The target is a SnoaL-like domain-containing protein from Actinomycetes.

Target sequence: MSNKDVVAGFFAAGEADDVAAAIAHFAEDGVWIAAEGPEPGTTYRKPAMSELLTKLITVRKEYEAKGVKIAYGDLVEAGDKVYLEIVISLDGKVLDRSVDVFTVVDGRIAVKDVYRKA

Starting nanobody, numbered sequentially along the chain: QVQLVESGGGLVQPGGSLRLSCAASGFTLRDYSTGWFRQDPGKEREFVAALRHRGHPQAYADSVKGRFTISRDNAKNTLYLQMNNPKPEDTAVYYCARLDFGMPPYFYEGYDYWGQGTQVTVSS

Folding the sequences together gives this model.
């Protein structure tokens, strides 16, 4: 199972609204680093990740109900990193662009680091 | 405790000006994207303006572009909305808010921390 497959599994579980399965892709000491917050960003560990992902799924559904589109780019693997570009748009207008950088160690996500275009 | 407290609302005449303030405590404004929304009774909160955590870009609703300016004073940890040339349709309760994790700034669902609001009334 490649590092890219681990990250793809995380997103597939999230798209299925299976928060427990999605978060299980993280190492026990893994972190999810937000684009917001003091350097390097607000950092979430497993219990807080589950709450965060639950909220993100809810908000995503509300956005999609308004016609917002979320476009995921191809996963790009480079060493222990996996990169994903995300573009959020409405009516053809880009609202947000971001890059997720995953660090994968021993088949688990050690870091999910979120960068948002200013 | 994260808190946002709006002030500076009141009655203003069309063509005048008013500046709203939002005092933030429990977090540093520079580290977060923040914004202003407004609401009429019985309606959904409407996006007015947002400022990304690095101060750029500023975003505005089309209805206020060229008239309203969002800014902040990092030393005072205070967000501002300068309302120039207000119109009667700008009458609303104005809220400041902090954008939570990873969301575009244009929709109220992406904001988790809100002030209590300040009323702005533009005389007709």
């Amino acid at each position: 199972m490649s590092n890219k497959d681990v990250v793809a599994g995380f997103f597939a579980a999230g798209e299925a609204d299976d928060v427990a399965a999605a978060i299980a892709h993280f190492a026990e000491d893994g972190v999810w680093i937000a684009a917001e917050g003091p350097e390097p960003g607000t950092t979430y560990r497993k219990p807080a990740m589950s709450e965060l992902l639950t909220k993100l799924i809810t908000v995503r559904k509300e956005y999609e109900a308004k016609g917002v589109k979320i476009a995921y780019g191809d996963l790009v693997e480079a060493g222990d990193k996996v990169y994903l570009e995300i573009v959020i748009s409405l009516d053809g207008k880009v609202l947000d662009r971001s890059v997720d950088v995953f660090t994968v160690v021993d088949g688990r996500i050690a870091v999910k680091d979120v960068y948002r275009k200013a | 405790q994260v808190q946002l407290v709006e002030s500076g609302g009141g009655l203003v005449q069309p063509g005048g000006s008013l500046r709203l303030s939002c005092a933030a405590s429990g977090f540093t404004l520079r580290d977060y994207s923040t914004g202003w929304f407004r609401q009429d009774p019985g309606k959904e909160r409407e996006f007015v303006a947002a400022l990304r955590h690095r101060g750029h870009p500023q975003a505005y609703a089309d209805s206020v572009k060229g008239r309203f300016t969002i800014s902040r004073d990092n030393a005072k940890n205070t967000l501002y909305l300068q309302m120039n040339n207000p119109k009667p349709e700008d009458t609303a309760v104005y809220y400041c808010a902090r954008l939570d994790f990873g969301m575009p700034p244009y929709f109220y669902e992406g904001y988790d921390y809100w002030g209590q609001g300040t009323q702005v009334t533009v005389s007709s």

All structures, and all judgments of whether binding rises, falls or holds, are computed rather than measured.

## Trial 1: Positions 52 and 106

Relative to the starting design, our first reference, p.Arg52His + p.Tyr106Trp probably binds far worse. Originally, Arg52 in CDR2 forms a salt bridge with target Asp96, and Tyr106 in CDR3 rests against target Leu95. The variant cannot be placed reliably on the target. Lost charge or added bulk could be responsible.

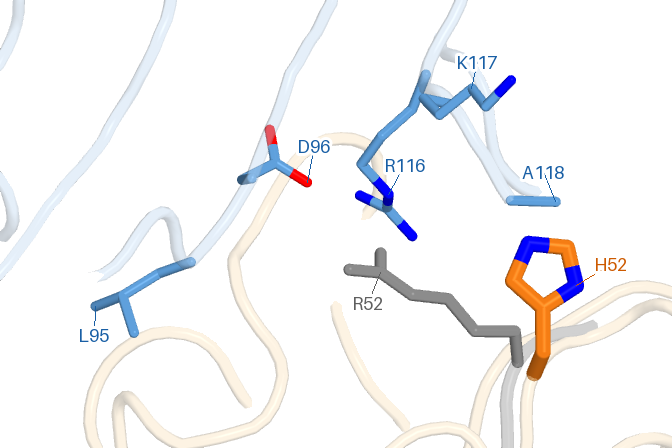
The p.Arg52His swap, overlaid on the earlier pose near target Asp96 and Arg116, with the old side chain gray, the new orange and target residues blue. Only one of the repeated predictions is pictured each time, with dashes for its possible hydrogen bonds; some don't hold up in repeat predictions, and the text doesn't count them.

## Trial 2: Position 33

Next to the reference, p.Ser33Thr is predicted to bind better. Both residues hydrogen-bond to target Glu36 from CDR1, while binder His53 and Arg54 gain bonds to the backbone of target Ala35 and Gly37. Threonine keeps the hydroxyl, and its extra methyl may steady the surrounding loops. This variant becomes the reference.

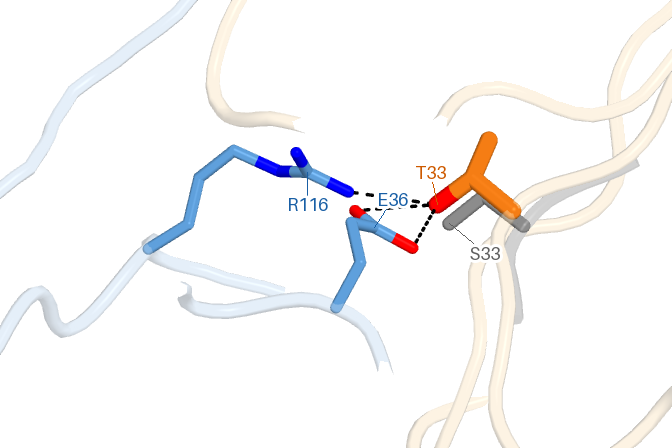
The p.Ser33Thr swap with target Glu36 and Arg116.

## Trial 3: Position 107

The computed affinity of p.Phe107Leu is lower than the reference's. The CDR3 phenylalanine spans target Tyr63, Lys66, Val68 and Leu95, whereas leucine reaches only Tyr63. This patch apparently needs a broad ring, so Phe107 stays.

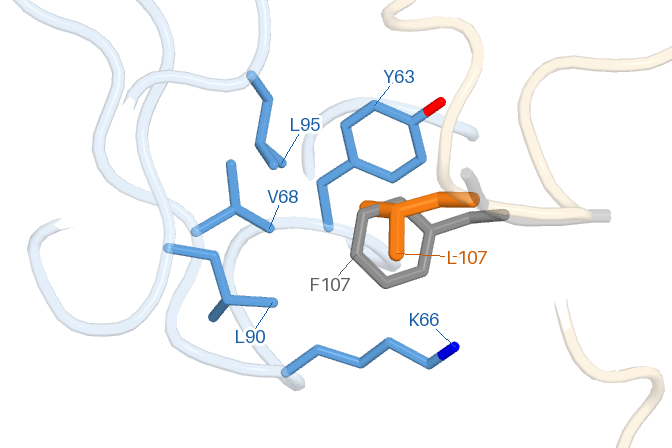
The p.Phe107Leu swap with target Tyr63, Lys66, Val68 and Leu95.

## Trial 4: Position 57

In the model, p.Pro57Arg binds about as strongly as the reference. Both CDR2 residues touch target Ala118, and arginine adds a hydrogen bond to its backbone. A bond at the end of the target chain may be too exposed to help. Pro57 is retained.

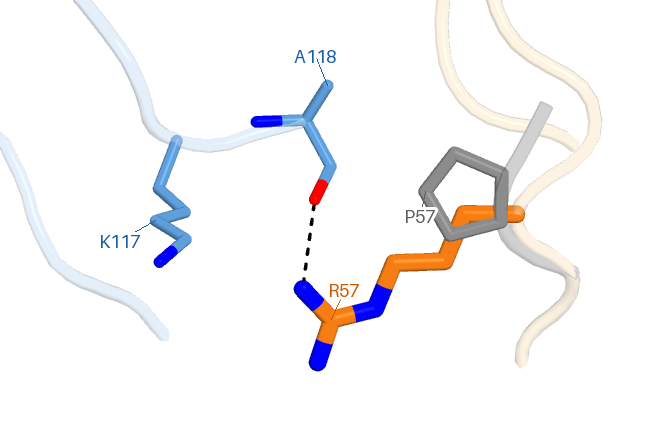
The p.Pro57Arg swap with target Lys117 and Ala118.

## Trial 5: Position 31

Relative to the reference, p.Asp31Met is expected to bind far worse. Methionine preserves CDR1's backbone bond to target Gly37 but loses contact with Pro38, and binder Arg54 releases Gly37. A short, polar side chain may suit this loop better, although these contacts hardly explain so large a drop. Asp31 stays.

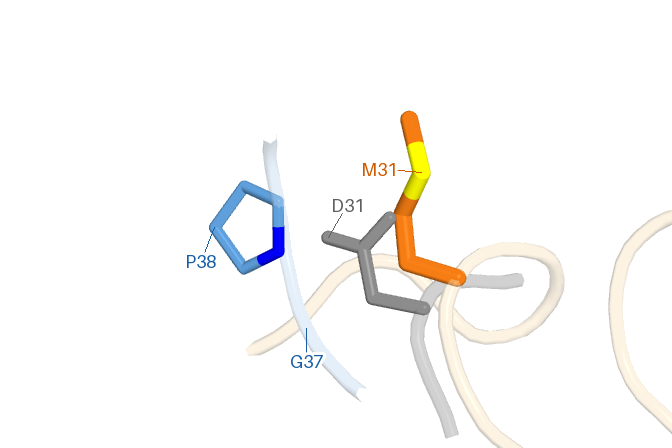
The p.Asp31Met swap with target Gly37 and Pro38.

## Trial 6: Position 32

Next to the reference, p.Tyr32Phe is predicted to bind about equally well. Either CDR1 ring lies against target Glu36, Gly37 and Pro38, suggesting that the hydroxyl contributes little. The reference is unchanged.

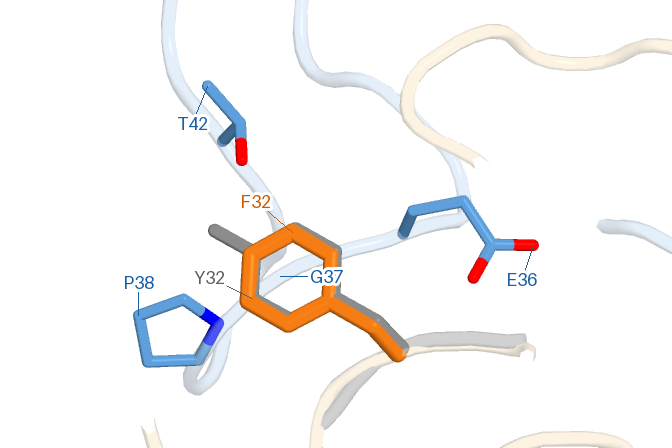
The p.Tyr32Phe swap with target Glu36, Gly37 and Pro38.

## Trial 7: Positions 99 and 101

The modelled affinity of p.Leu99Ser + p.Phe101Ile is higher than the reference's. In CDR3, residue 99 only grazes target Glu36 before and after. Residue 101 keeps target Lys55 and Leu56 but trades Leu52 for Val59, so branched isoleucine may fit this helix better. The improvement comes despite a lost salt bridge between binder Glu44 and target Lys66. Neither swap can be credited alone, and both carry forward.

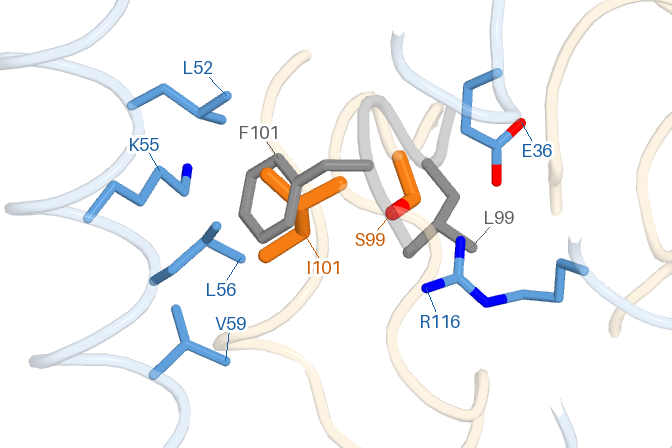
The p.Leu99Ser + p.Phe101Ile swaps with target Glu36, Leu52, Lys55, Leu56 and Val59.

## Trial 8: Position 53

In the model, p.His53Ser binds more strongly than the reference. The CDR2 histidine contacts target Ala35 and Glu36, bonding to the Ala35 backbone. Serine instead hydrogen-bonds to Glu36, and binder Arg52 now leans on target Arg116. A small hydroxyl donor seems well matched to the glutamate. Ser53 joins the reference.

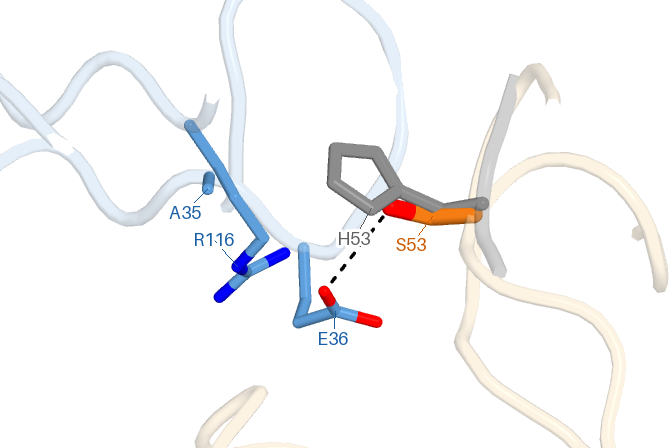
The p.His53Ser swap with target Ala35, Glu36 and Arg116.

## Trial 9: Position 110

Relative to the reference, p.Gly110Arg is predicted to bind far worse. Glycine scarcely meets target Val59 and Tyr63, while arginine presses against both. Binder Ile101 loses Val59, and Pro104 loses its backbone bond to Tyr63. The added bulk plausibly displaces CDR3, and Gly110 stays.

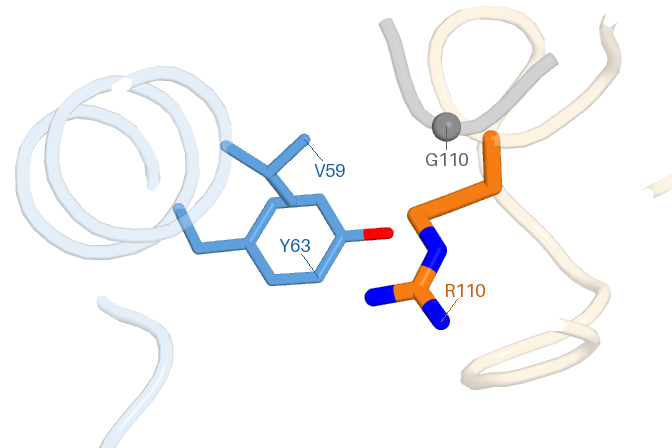
The p.Gly110Arg swap with target Val59 and Tyr63.

## Trial 10: Position 107

Next to the updated reference, p.Phe107Leu is computed to bind worse. Leucine holds target Tyr63 and Lys66 but misses Val68, which phenylalanine reaches. The ring's reach again appears useful, and Phe107 remains.

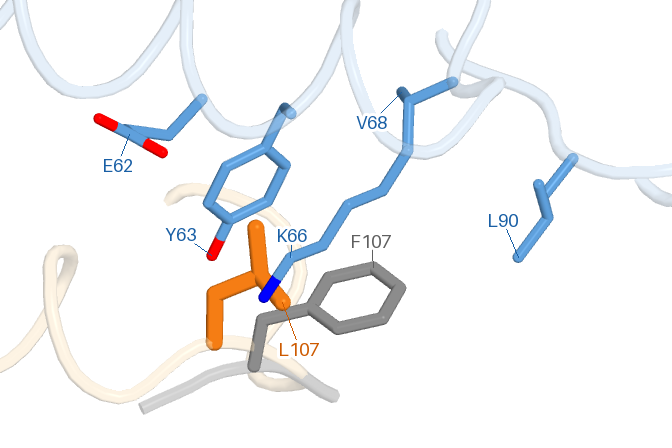
The p.Phe107Leu swap with target Tyr63, Lys66 and Val68.

## Trial 11: Positions 53 and 107

The predicted affinity of p.Ser53Arg + p.Phe107Lys is far lower than the reference's. Arg53 exchanges serine's bond to target Glu36 for bonds to the Ala35 and Gly37 backbone, while binder Arg54 loses Gly37. Lys107 retains only target Tyr63, giving up Val68 and Lys66, whose charge may repel it. Either swap could be costly, and neither is kept.

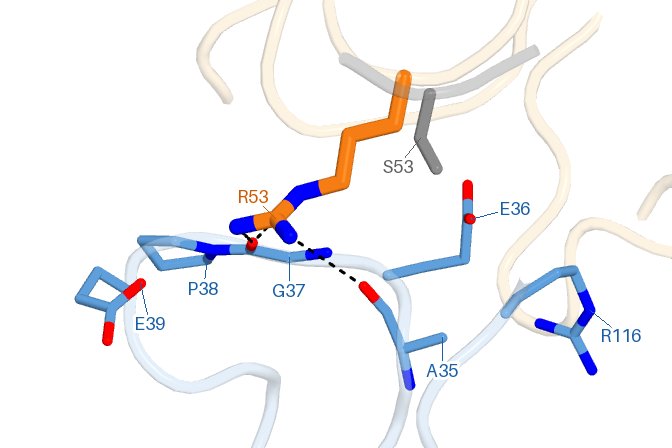
The p.Ser53Arg swap with target Ala35, Glu36 and Gly37.

## Trial 12: Position 109

In the model, p.Glu109Arg binds less strongly than the reference. The CDR3 glutamate forms a salt bridge with target Lys66 despite lying near negative Glu62. Arginine bridges to Glu62 instead. Pairing with Lys66 seems more valuable, so Glu109 stays.

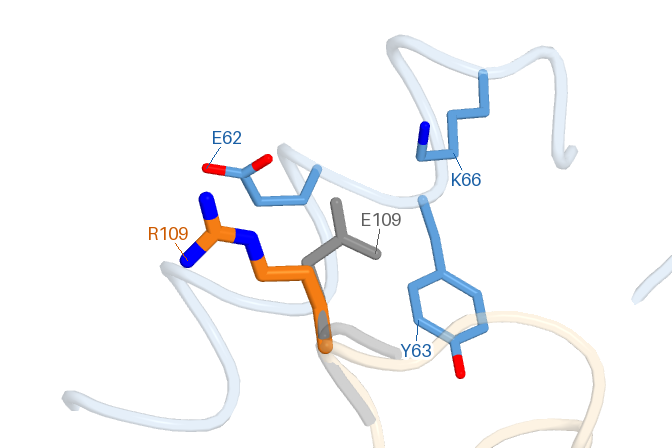
The p.Glu109Arg swap with target Glu62 and Lys66.

## Trial 13: Positions 32 and 109

Relative to the reference, p.Tyr32His + p.Glu109Trp probably binds far worse. His32 keeps target Gly37 but loses Glu36. Trp109 covers target Val59, Glu62 and Tyr63 but cannot form the Lys66 salt bridge. This trial alone cannot separate the two effects, and both swaps are dropped.

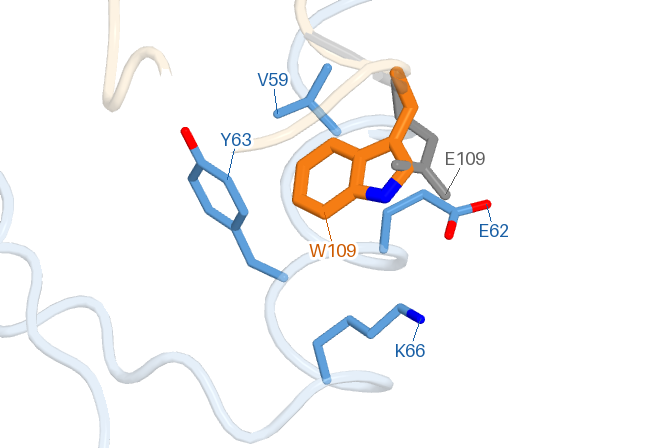
The p.Glu109Trp swap with target Val59, Glu62, Tyr63 and Lys66.

## Trial 14: Position 109

Next to the reference, p.Glu109Trp alone is expected to bind worse. Tryptophan contacts target Glu62 and Tyr63 but, like arginine, forfeits the Lys66 bridge. The milder decline suggests that His32 adds its own cost in trial 13, perhaps because its smaller ring covers less of the target loop. The reference stands.

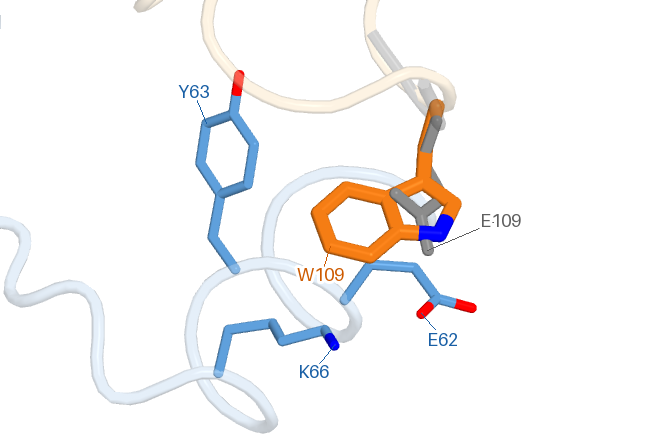
The p.Glu109Trp swap with target Glu62, Tyr63 and Lys66.

## Trial 15: Positions 100 and 104

The computed affinity of p.Asp100Ser + p.Pro104Tyr is lower than the reference's. In CDR3, either residue at 100 merely brushes target Glu36 and Tyr44. Tyr104 preserves proline's contacts with target Tyr63 and Leu95 but loses Ile88 and Asp96. Compact, rigid proline may fit better, although neither swap is tested alone. Both are discarded.

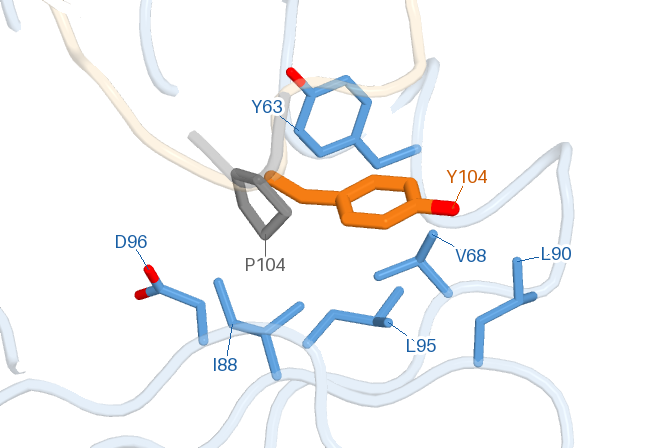
The p.Pro104Tyr swap with target Tyr63, Ile88, Leu95 and Asp96.

## Trial 16: Positions 31 and 107

In the model, p.Asp31Trp + p.Phe107Leu binds far less strongly than the reference. Leu107 again misses target Val68, while Trp31 keeps aspartate's contacts with target Gly37 and Pro38. Because Leu107 alone costs less, Trp31 likely adds to the decline, for reasons its contacts do not reveal. Neither swap is kept.

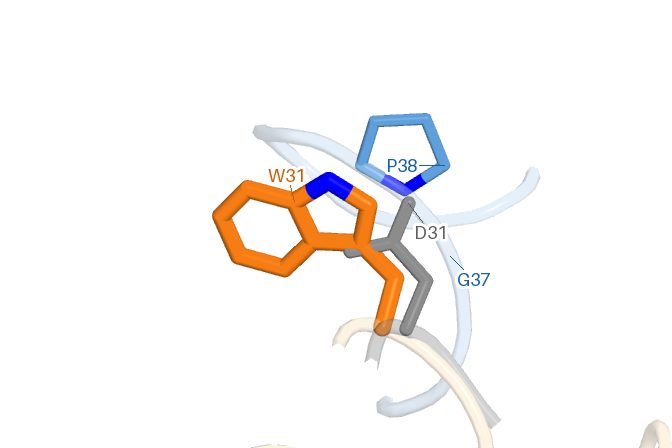
The p.Asp31Trp swap with target Gly37 and Pro38.

## The resulting design

The best design comes from trial 8 and carries p.Ser33Thr + p.His53Ser + p.Leu99Ser + p.Phe101Ile. It has a confidently modelled interface and is predicted to bind far better than the start.

Final sequence: QVQLVESGGGLVQPGGSLRLSCAASGFTLRDYTTGWFRQDPGKEREFVAALRSRGHPQAYADSVKGRFTISRDNAKNTLYLQMNNPKPEDTAVYYCARSDIGMPPYFYEGYDYWGQGTQVTVSS

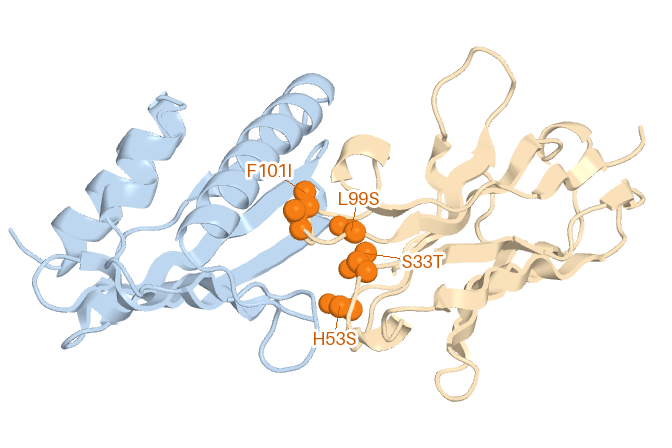
The final complex, with the target pale blue, the binder pale orange and side chains differing from the start as orange spheres.

## What the target wants

At the target's Glu36–Pro38 loop, the predictions favor small hydroxyl-bearing binder residues, Thr33 and Ser53, together with Asp31 and either tyrosine or phenylalanine at 32.

Across the target's helix and neighboring strands, they favor closely fitting nonpolar CDR3 residues: Ile101 (tested only with Ser99) against Leu56 and Val59, Pro104 among Tyr63, Ile88 and Leu95, and Phe107 reaching Val68.

They also favor a negative charge at binder position 109, facing target Lys66. Binder Arg52 and Asp112 retain salt bridges to target Asp96 and Lys55, though neither is tested alone.

The changes to avoid, by these predictions, are large hydrophobic residues at binder position 31, histidine at 32, loss of the ring at 107, loss of the acid at 109 and bulk in place of Gly110. Extra contacts alone do not ensure better predicted binding.